# Editing a minibinder against a clostridial 5-formyltetrahydrofolate cyclo-ligase

The target is 5-formyltetrahydrofolate cyclo-ligase from Clostridia.

Target sequence: MKTNLRNHYKNIRNQLTTKEVEQKSLEILKILTNHYSWKNAKRLMIYMSFQKEVMTMPIIETALLEQKEVIIPISNLTNCTITPSLLTSVDELRPNRLGILELPPNKQISINPALIDLCLIPGIAFDLQGHRLGFGKGYYDRFLPLLKSSTPKIGLAFDCQISNNALPFDKHDFRMNKLCTEKMLYTIK

Starting binder: MKKKEKKKRRKKRKLKKAKRFWKRVYGSPNDDDDDDDDGGDPVLSATMLEMFDYIEELALKML

Here is the predicted structure of the unmutated complex.
Amino acid sequence: MKTNLRNHYKNIRNQLTTKEVEQKSLEILKILTNHYSWKNAKRLMIYMSFQKEVMTMPIIETALLEQKEVIIPISNLTNCTITPSLLTSVDELRPNRLGILELPPNKQISINPALIDLCLIPGIAFDLQGHRLGFGKGYYDRFLPLLKSSTPKIGLAFDCQISNNALPFDKHDFRMNKLCTEKMLYTIK
Amino acid sequence: MKKKEKKKRRKKRKLKKAKRFWKRVYGSPNDDDDDDDDGGDPVLSATMLEMFDYIEELALKML
Repeated sequence: MKTNLRNHYKNIRNQLTTKEVEQKSLEILKILTNHYSWKNAKRLMIYMSFQKEVMTMPIIETALLEQKEVIIPISNLTNCTITPSLLTSVDELRPNRLGILELPPNKQISINPALIDLCLIPGIAFDLQGHRLGFGKGYYDRFLPLLKSSTPKIGLAFDCQISNNALPFDKHDFRMNKLCTEKMLYTIK
Repeated sequence: MKKKEKKKRRKKRKLKKAKRFWKRVYGSPNDDDDDDDDGGDPVLSATMLEMFDYIEELALKML
């Protein structure tokens, strides 16, 4: 069931043109940077976007120019975990074989997850109860428990990735506190 | 006074570096004209330039 839903929402997102991704990502940038969760954050975690995801490099550049600390995930493909690493400059990033920007091992600086005061989270789909359909490997499900409960967990997605129907959700999965789309920022109750 | 101007110049230099980086990541070939374009510097879309302008405005407001 989750695999069919993942394929469904991937297909919807993949129908977006490059121009649409850029335009929607600009609106997300504006909405996010004007929100108090962004304004109050001194140390935020954000992923490196790929393909038709919400473009995160503009968000990263904004954070760095506002002198916020930017934390990015370092993936361990063997055990499907992520660890947070400080990013001091985008100049440190190098593309991997898939074209995804990553930090080389000698540039990685570990950060205690409890110090993160805003976490921006990817997903294939979200619902309005804060459930997230991820990529199926459990990376964020293993990571999110390490954050303080008070740390805002904001899913970044395009509006077309928001399901009106409840998504499958295990009792151990973590819910988003908020969702940010090009239409608005939702607060999940 | 001179500290504030130095910070502004440093931020503008950082913004120029960021723009070059974005051209590498998001840019497209600059070959709209004719058949001699082997590639020039990659070109950002109008929306990407607007995004950069927004980021620049935010960064300069923080001074």

All structures and binding effects described here were predicted by computer, and none was measured at the bench.

## 1. Y26V

Y26V was predicted to weaken binding relative to the starting design, the first baseline. Tyr26, in the binder's first helix, had rested against target Met55 and Met57. The variant could not be placed reliably on the target, but valine is probably too short to cover those methionines as an aromatic ring does. Tyr26 stayed.

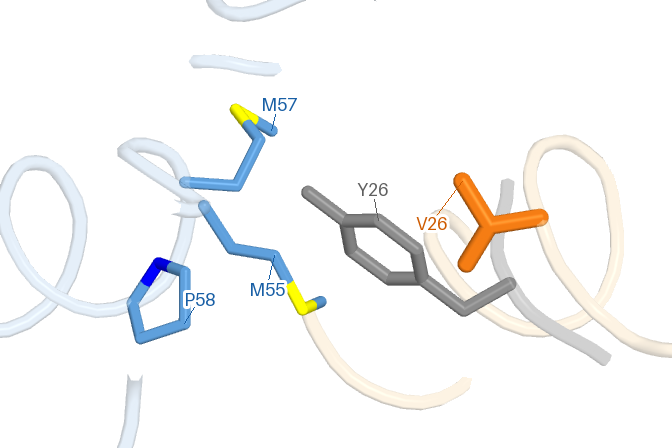
Y26V near target Met55, Met57 and Pro58, with the old side chain in gray, the new one in orange and target residues in blue. In every panel, a dashed line is a polar contact in that particular model; the discussion ignores those that don't recur across predictions.

## 2. K17E

K17E left predicted binding about the same. Binder Lys17, also in the first helix, had formed a salt bridge with target Asp91, and glutamate put a negative charge beside that aspartate instead. Tolerating a charge reversal suggests that the pair contributed little. The baseline kept lysine.

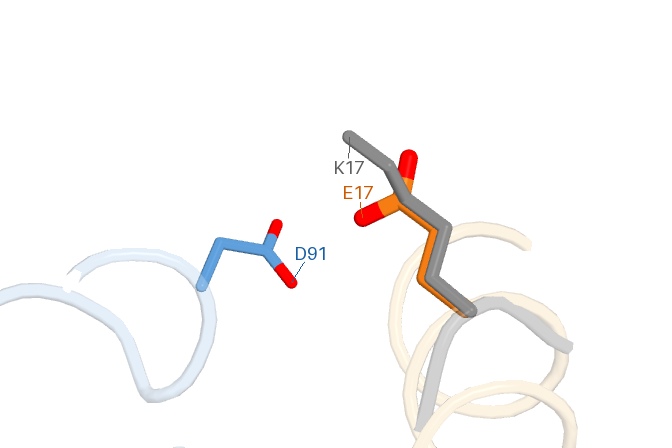
K17E beside target Asp91.

## 3. M51L

With M51L, binding was predicted to weaken. Met51, in the binder's second helix, had nestled among target Glu22, Ser25, Leu26 and Pro58. The leucine variant gave no trustworthy binding geometry. Both residues are hydrophobic, so shape is the likely issue: methionine's flexible, unbranched chain may fit where leucine's fork cannot. The edit was dropped.

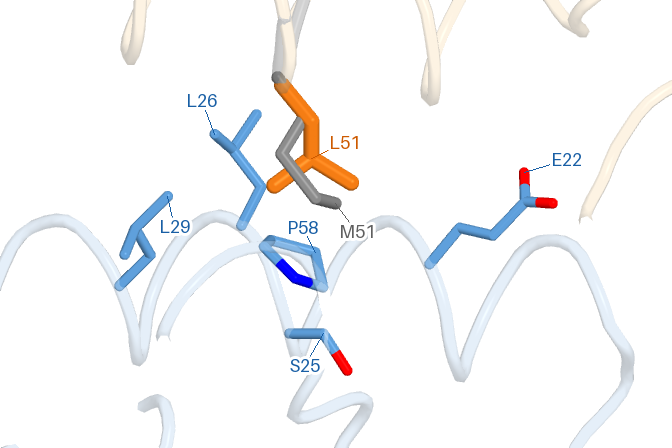
M51L among target Glu22, Ser25, Leu26, Leu29 and Pro58.

## 4. M48R

M48R was predicted to weaken binding sharply. Binder Met48, a helical turn before Met51, had lain against target Glu22 and Met55. Arginine might seem a natural partner for the glutamate, but the model found no convincing complex. Methionine probably supplied nonpolar packing that a bulky, charged group could not replace, and it was retained.

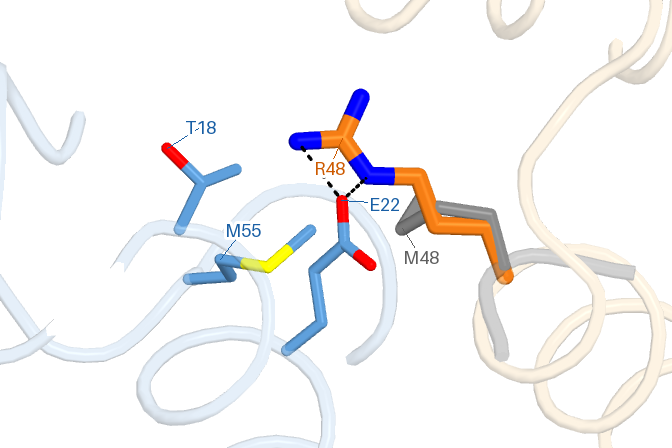
M48R near target Thr18, Glu22 and Met55.

## 5. Y26R

Predicted binding weakened with Y26R. Binder Tyr26 had covered target Met55 and Met57, and with arginine the binder's placement became uncertain. Arginine has the reach that valine lacked, so length alone seems insufficient on this nonpolar patch. The baseline was unchanged.

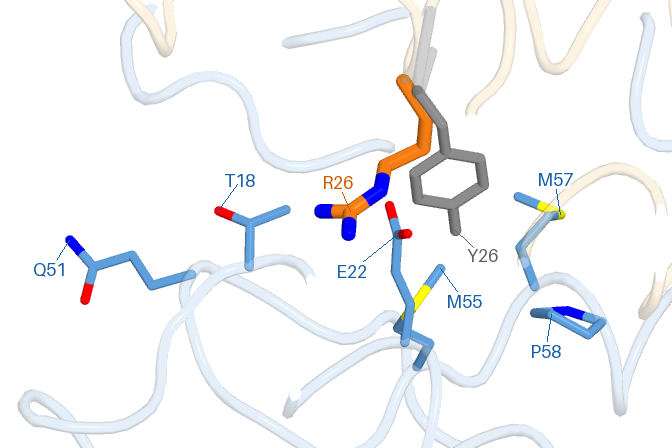
Y26R with target Thr18, Glu22, Gln51, Met55, Met57 and Pro58.

## 6. L15S/M48Q

Together, L15S/M48Q were predicted to weaken binding. In the baseline, binder Leu15 in the first helix touched target Leu65, while binder Met48 met target Glu22 and Met55. Both edits made a hydrophobic contact residue polar, and no dependable arrangement emerged. The result agrees with a nonpolar preference at binder position 48, although Ser15 could share the blame. Neither edit was kept.

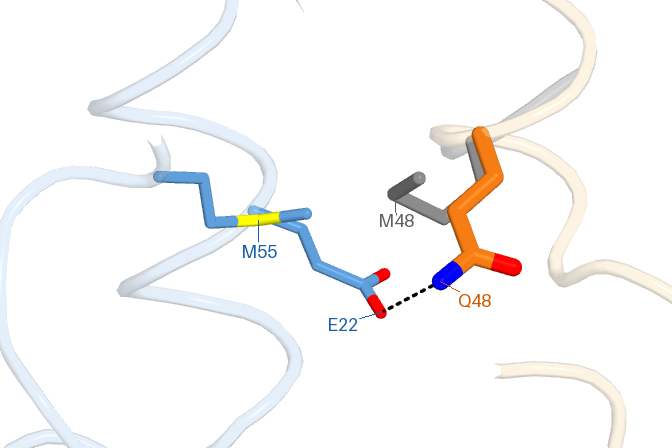
M48Q beside target Glu22 and Met55.

## 7. A18I/W22F

A18I/W22F was predicted to strengthen binding. In the binder's first helix, Ala18 had only grazed target Glu61, whereas Ile18 packed against both Glu61 and Leu65. Binder Trp22 had contacted target Met57, Pro58 and Glu61, and the smaller Phe22 kept Pro58 and Glu61 while giving up Met57.

The neighbors adjusted too. Binder Tyr26 reached target Pro58 and binder Met51 reached target Leu29, while binder Leu15 lost its packing against target Leu65. Enlarging one side chain and trimming another a turn away may have seated the helix more snugly, but neither edit was tested alone. The pair became part of the baseline.

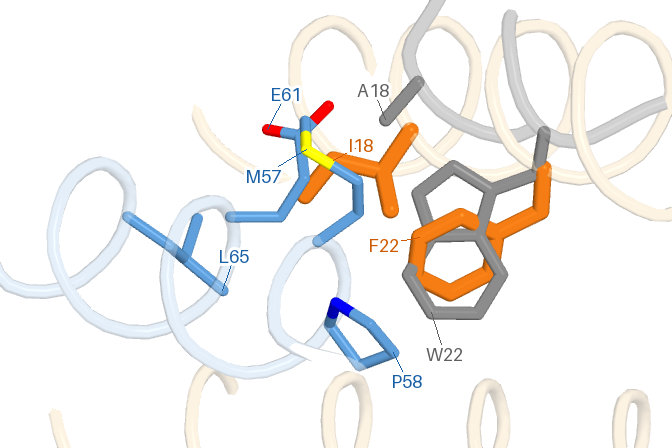
A18I/W22F against target Met57, Pro58, Glu61 and Leu65.

## 8. Y54F/A59E

For Y54F/A59E, the prediction was a large weakening of binding. Both positions lie in the binder's second helix. Phe54 preserved the tyrosine's packing against target Leu29 and Lys30 but, lacking a hydroxyl, lost its hydrogen bond to target Thr33. Binder Glu59 still touched target Leu65, as alanine had, but brought a charge to that hydrophobic side chain. Either change could have been costly, and both were discarded.

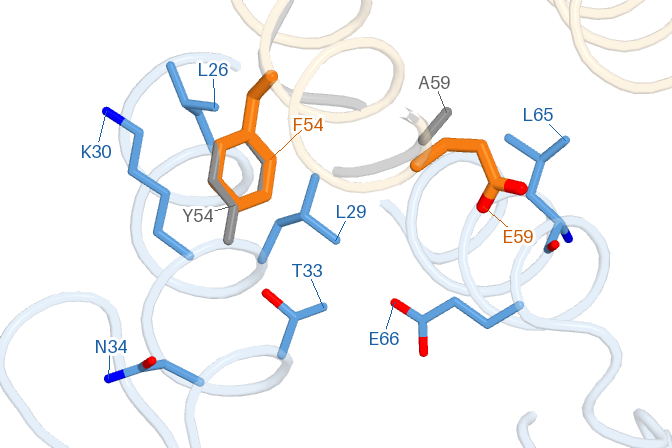
Y54F/A59E with target Leu26, Leu29, Lys30, Thr33, Asn34, Leu65 and Glu66.

## 9. Y26G

Y26G greatly weakened predicted binding. Binder Tyr26 now spanned target Met55, Met57 and Pro58, and without it the model could not settle on a complex. Glycine offers no side chain for packing and can also loosen a helix. Taken with valine and arginine, it suggests that this patch favors a broad ring. Tyrosine remained.

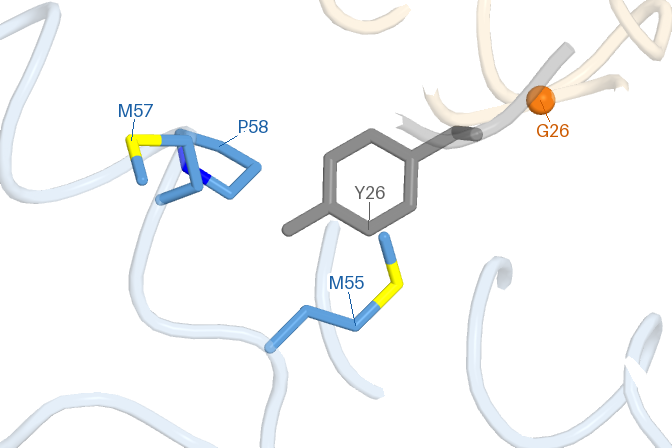
Y26G facing target Met55, Met57 and Pro58.

## 10. A59P

Binding was predicted to weaken substantially with A59P. Binder Ala59 had sat against target Leu65, but proline made no consistent target contact, and binder Ile55 also lost its packing against target Pro58. Proline cannot donate the backbone hydrogen bond needed this far along a helix, so it may have distorted the second helix. Alanine was retained.

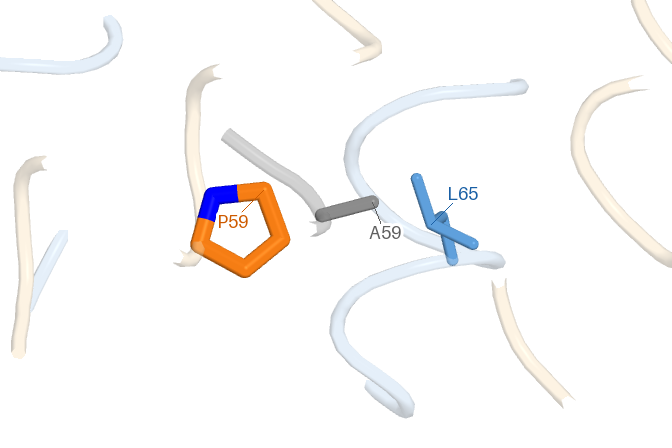
A59P near target Leu65.

## 11. T47P

T47P was predicted to strengthen binding. Binder Pro47 packed against target Glu22 and Gln23, just as threonine had. Elsewhere, binder Lys17 showed its salt bridge to target Asp91 again, and binder Tyr26 lost contact with target Pro58.

Those shifts do not clearly explain the gain. Unlike binder position 59, however, position 47 lies at the start of the second helix, where proline needs no helical hydrogen bond and its rigidity may help organize the backbone. Pro47 joined the baseline.

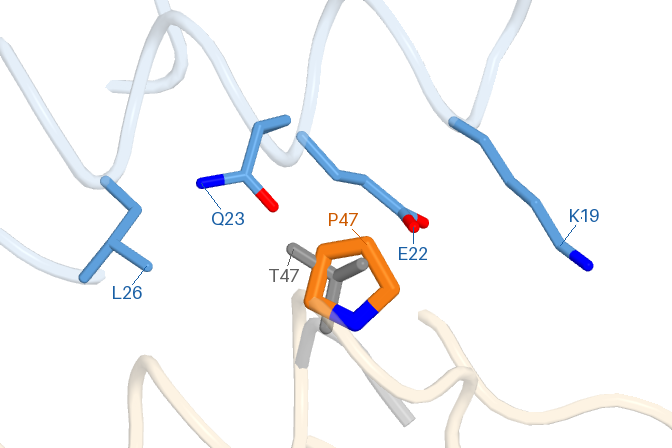
T47P beside target Lys19, Glu22, Gln23 and Leu26.

## 12. P47D

Exchanging that proline through P47D weakened predicted binding. Where binder Pro47 had simply packed against target Glu22 and Gln23, aspartate formed a salt bridge with target Lys19 and both hydrogen-bonded to and packed against Gln23. Binder Tyr26 also regained target Pro58, and binder Tyr54 reached target Leu26.

But Asp47 sat close to the like charge of target Glu22. That repulsion, along with the loss of proline's rigidity, may have outweighed the new interactions. Proline stayed.

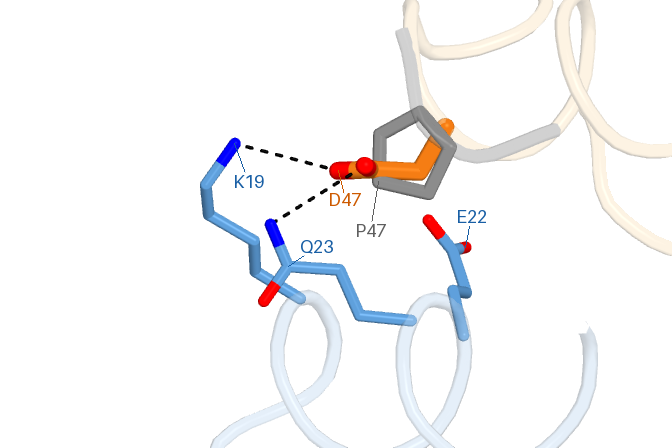
P47D with target Lys19, Glu22 and Gln23.

## 13. K16R

K16R made no appreciable difference to predicted binding. Neither lysine nor arginine at this position in the binder's first helix had a lasting target contact, and the edit preserved the charge. Binder Met62 picked up a contact with target Leu65, to no evident benefit. The baseline kept Lys16.

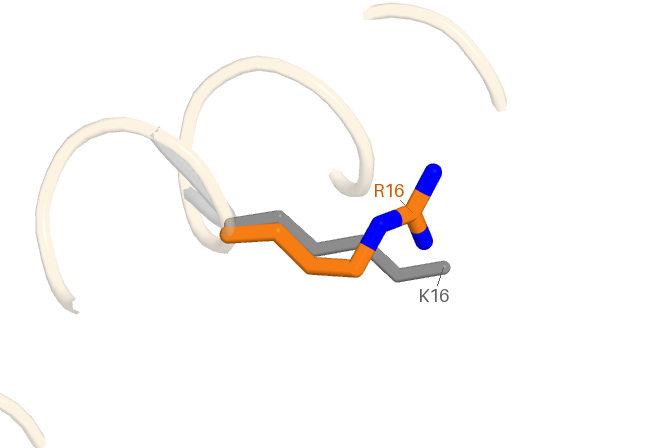
K16R, with no target residue close enough to be drawn.

## 14. I18F/S45A

The model predicted that I18F/S45A would weaken binding severely. Binder Ile18 had fitted against target Glu61 and Leu65, while binder Ser45, in the loop before the second helix, had hydrogen-bonded to target Glu22. The variant had no reliable bound structure. Phenylalanine may have been too bulky, and alanine cannot make the serine's side-chain hydrogen bond, but their effects could not be separated. Neither was carried forward.

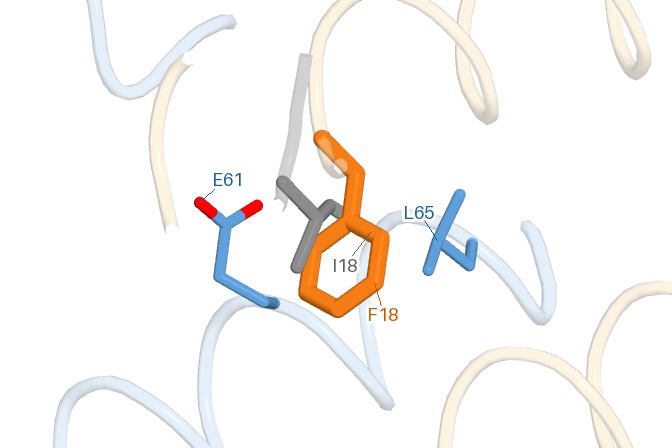
I18F near target Glu61 and Leu65.

## 15. L15E/F21W

L15E/F21W was predicted to weaken binding by a wide margin. In the binder's first helix, Leu15 by now only brushed target Leu65, while Phe21 lay against target Met57 and Val90. The variant's position on the target was unresolved. Tryptophan may have crowded the phenylalanine's site, or glutamate may have been unwelcome near target Leu65. Both original residues stayed.

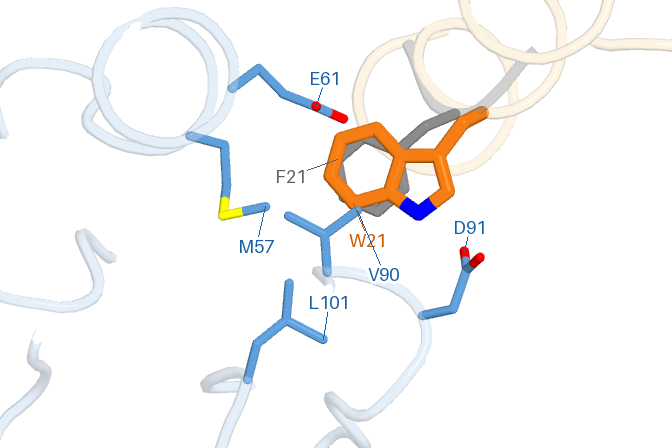
F21W among target Met57, Glu61, Val90, Asp91 and Leu101.

## 16. L58H

Predicted binding was essentially unchanged by L58H. Leu58, late in the binder's second helix, had touched target Thr33. Histidine instead packed against target Glu66 and hydrogen-bonded to it. The exchange appears to have been an even trade, so this position may accept either polar or nonpolar contacts. Leucine remained in the baseline.

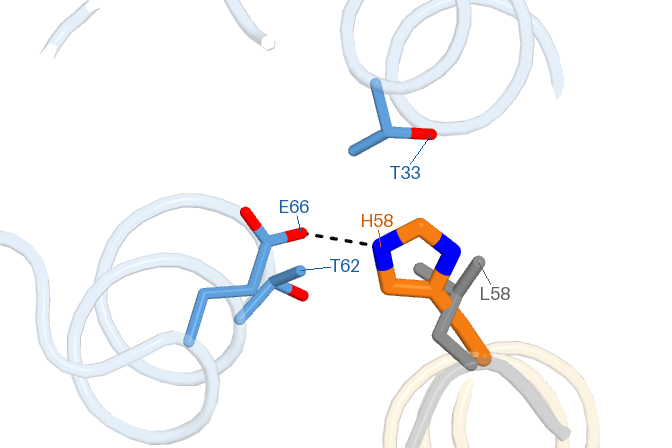
L58H near target Thr33, Thr62 and Glu66.

## 17. E50K

With E50K, the model predicted that binding would strengthen. Glu50, in the binder's second helix, had packed against target Leu26, which lysine hardly touched, so direct contacts do not explain the improvement. Longer-range electrostatics might contribute, since the edit removed a negative charge from a helix that faces target Glu22 and carries several acidic residues of its own. Lys50 was kept.

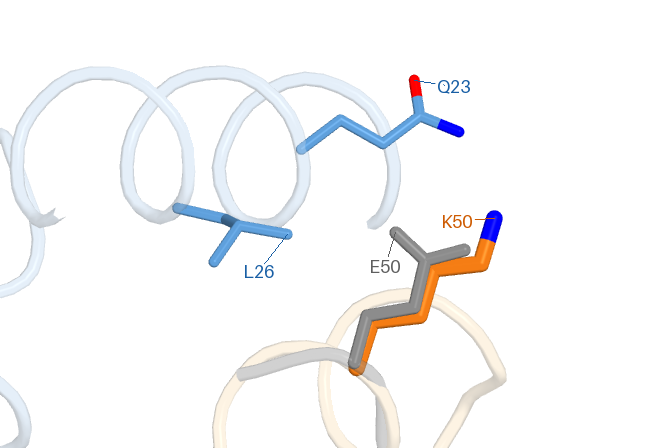
E50K beside target Gln23 and Leu26.

## The final design

The best design carried A18I/W22F/T47P/E50K. It was predicted to bind far more strongly than the starting design, with a confidently modelled interface.

Final binder: MKKKEKKKRRKKRKLKKIKRFFKRVYGSPNDDDDDDDDGGDPVLSAPMLKMFDYIEELALKML

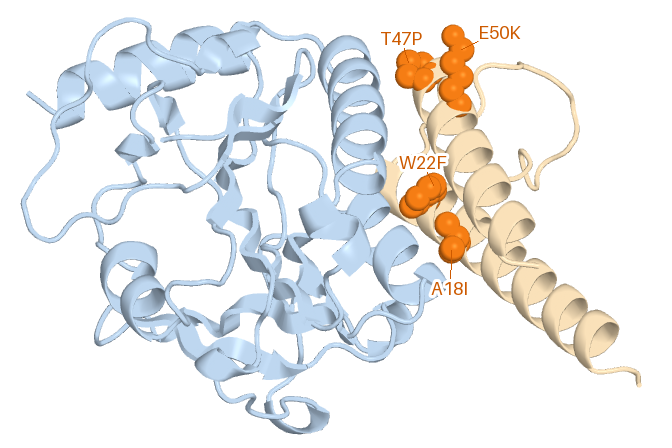
The whole final complex, with the target in pale blue, the binder in pale orange and side chains that differ from the start as orange spheres.

## What this target wants from a binder

The predictions favor two helices presenting well-fitted, mostly nonpolar side chains. On the binder's first helix, they favor the aromatic Tyr26 over target Met55, Met57 and Pro58. Binder Ile18, against target Glu61 and Leu65, and binder Phe22, against target Pro58, were favored as a pair. Binder Phe21 covered target Met57, Val90 and Leu101.

On the second helix, the predictions favor a rigid proline at 47 and flexible methionines at 48 and 51. Binder Met48 met target Glu22 and Met55, while binder Met51 fitted among target Ser25, Leu26, Leu29 and Pro58. Lysine was preferred to glutamate at binder position 50, for uncertain reasons. Binder Ser45 and Tyr54, whose hydroxyls bonded to target Glu22 and Thr33, seem worth preserving along with the small Ala59, though the hydroxyls were removed only in paired edits. Binder positions 16, 17 and 58 each tolerated the substitution tried.

The predictions argue against small or charged replacements at binder position 26, aspartate in place of proline at 47, arginine at 48, leucine at 51 and proline at 59. Larger rings at 18 and 21 are suspect on paired evidence only. Overall, fit and backbone compatibility appeared to matter more to predicted binding than extra salt bridges or hydrogen bonds.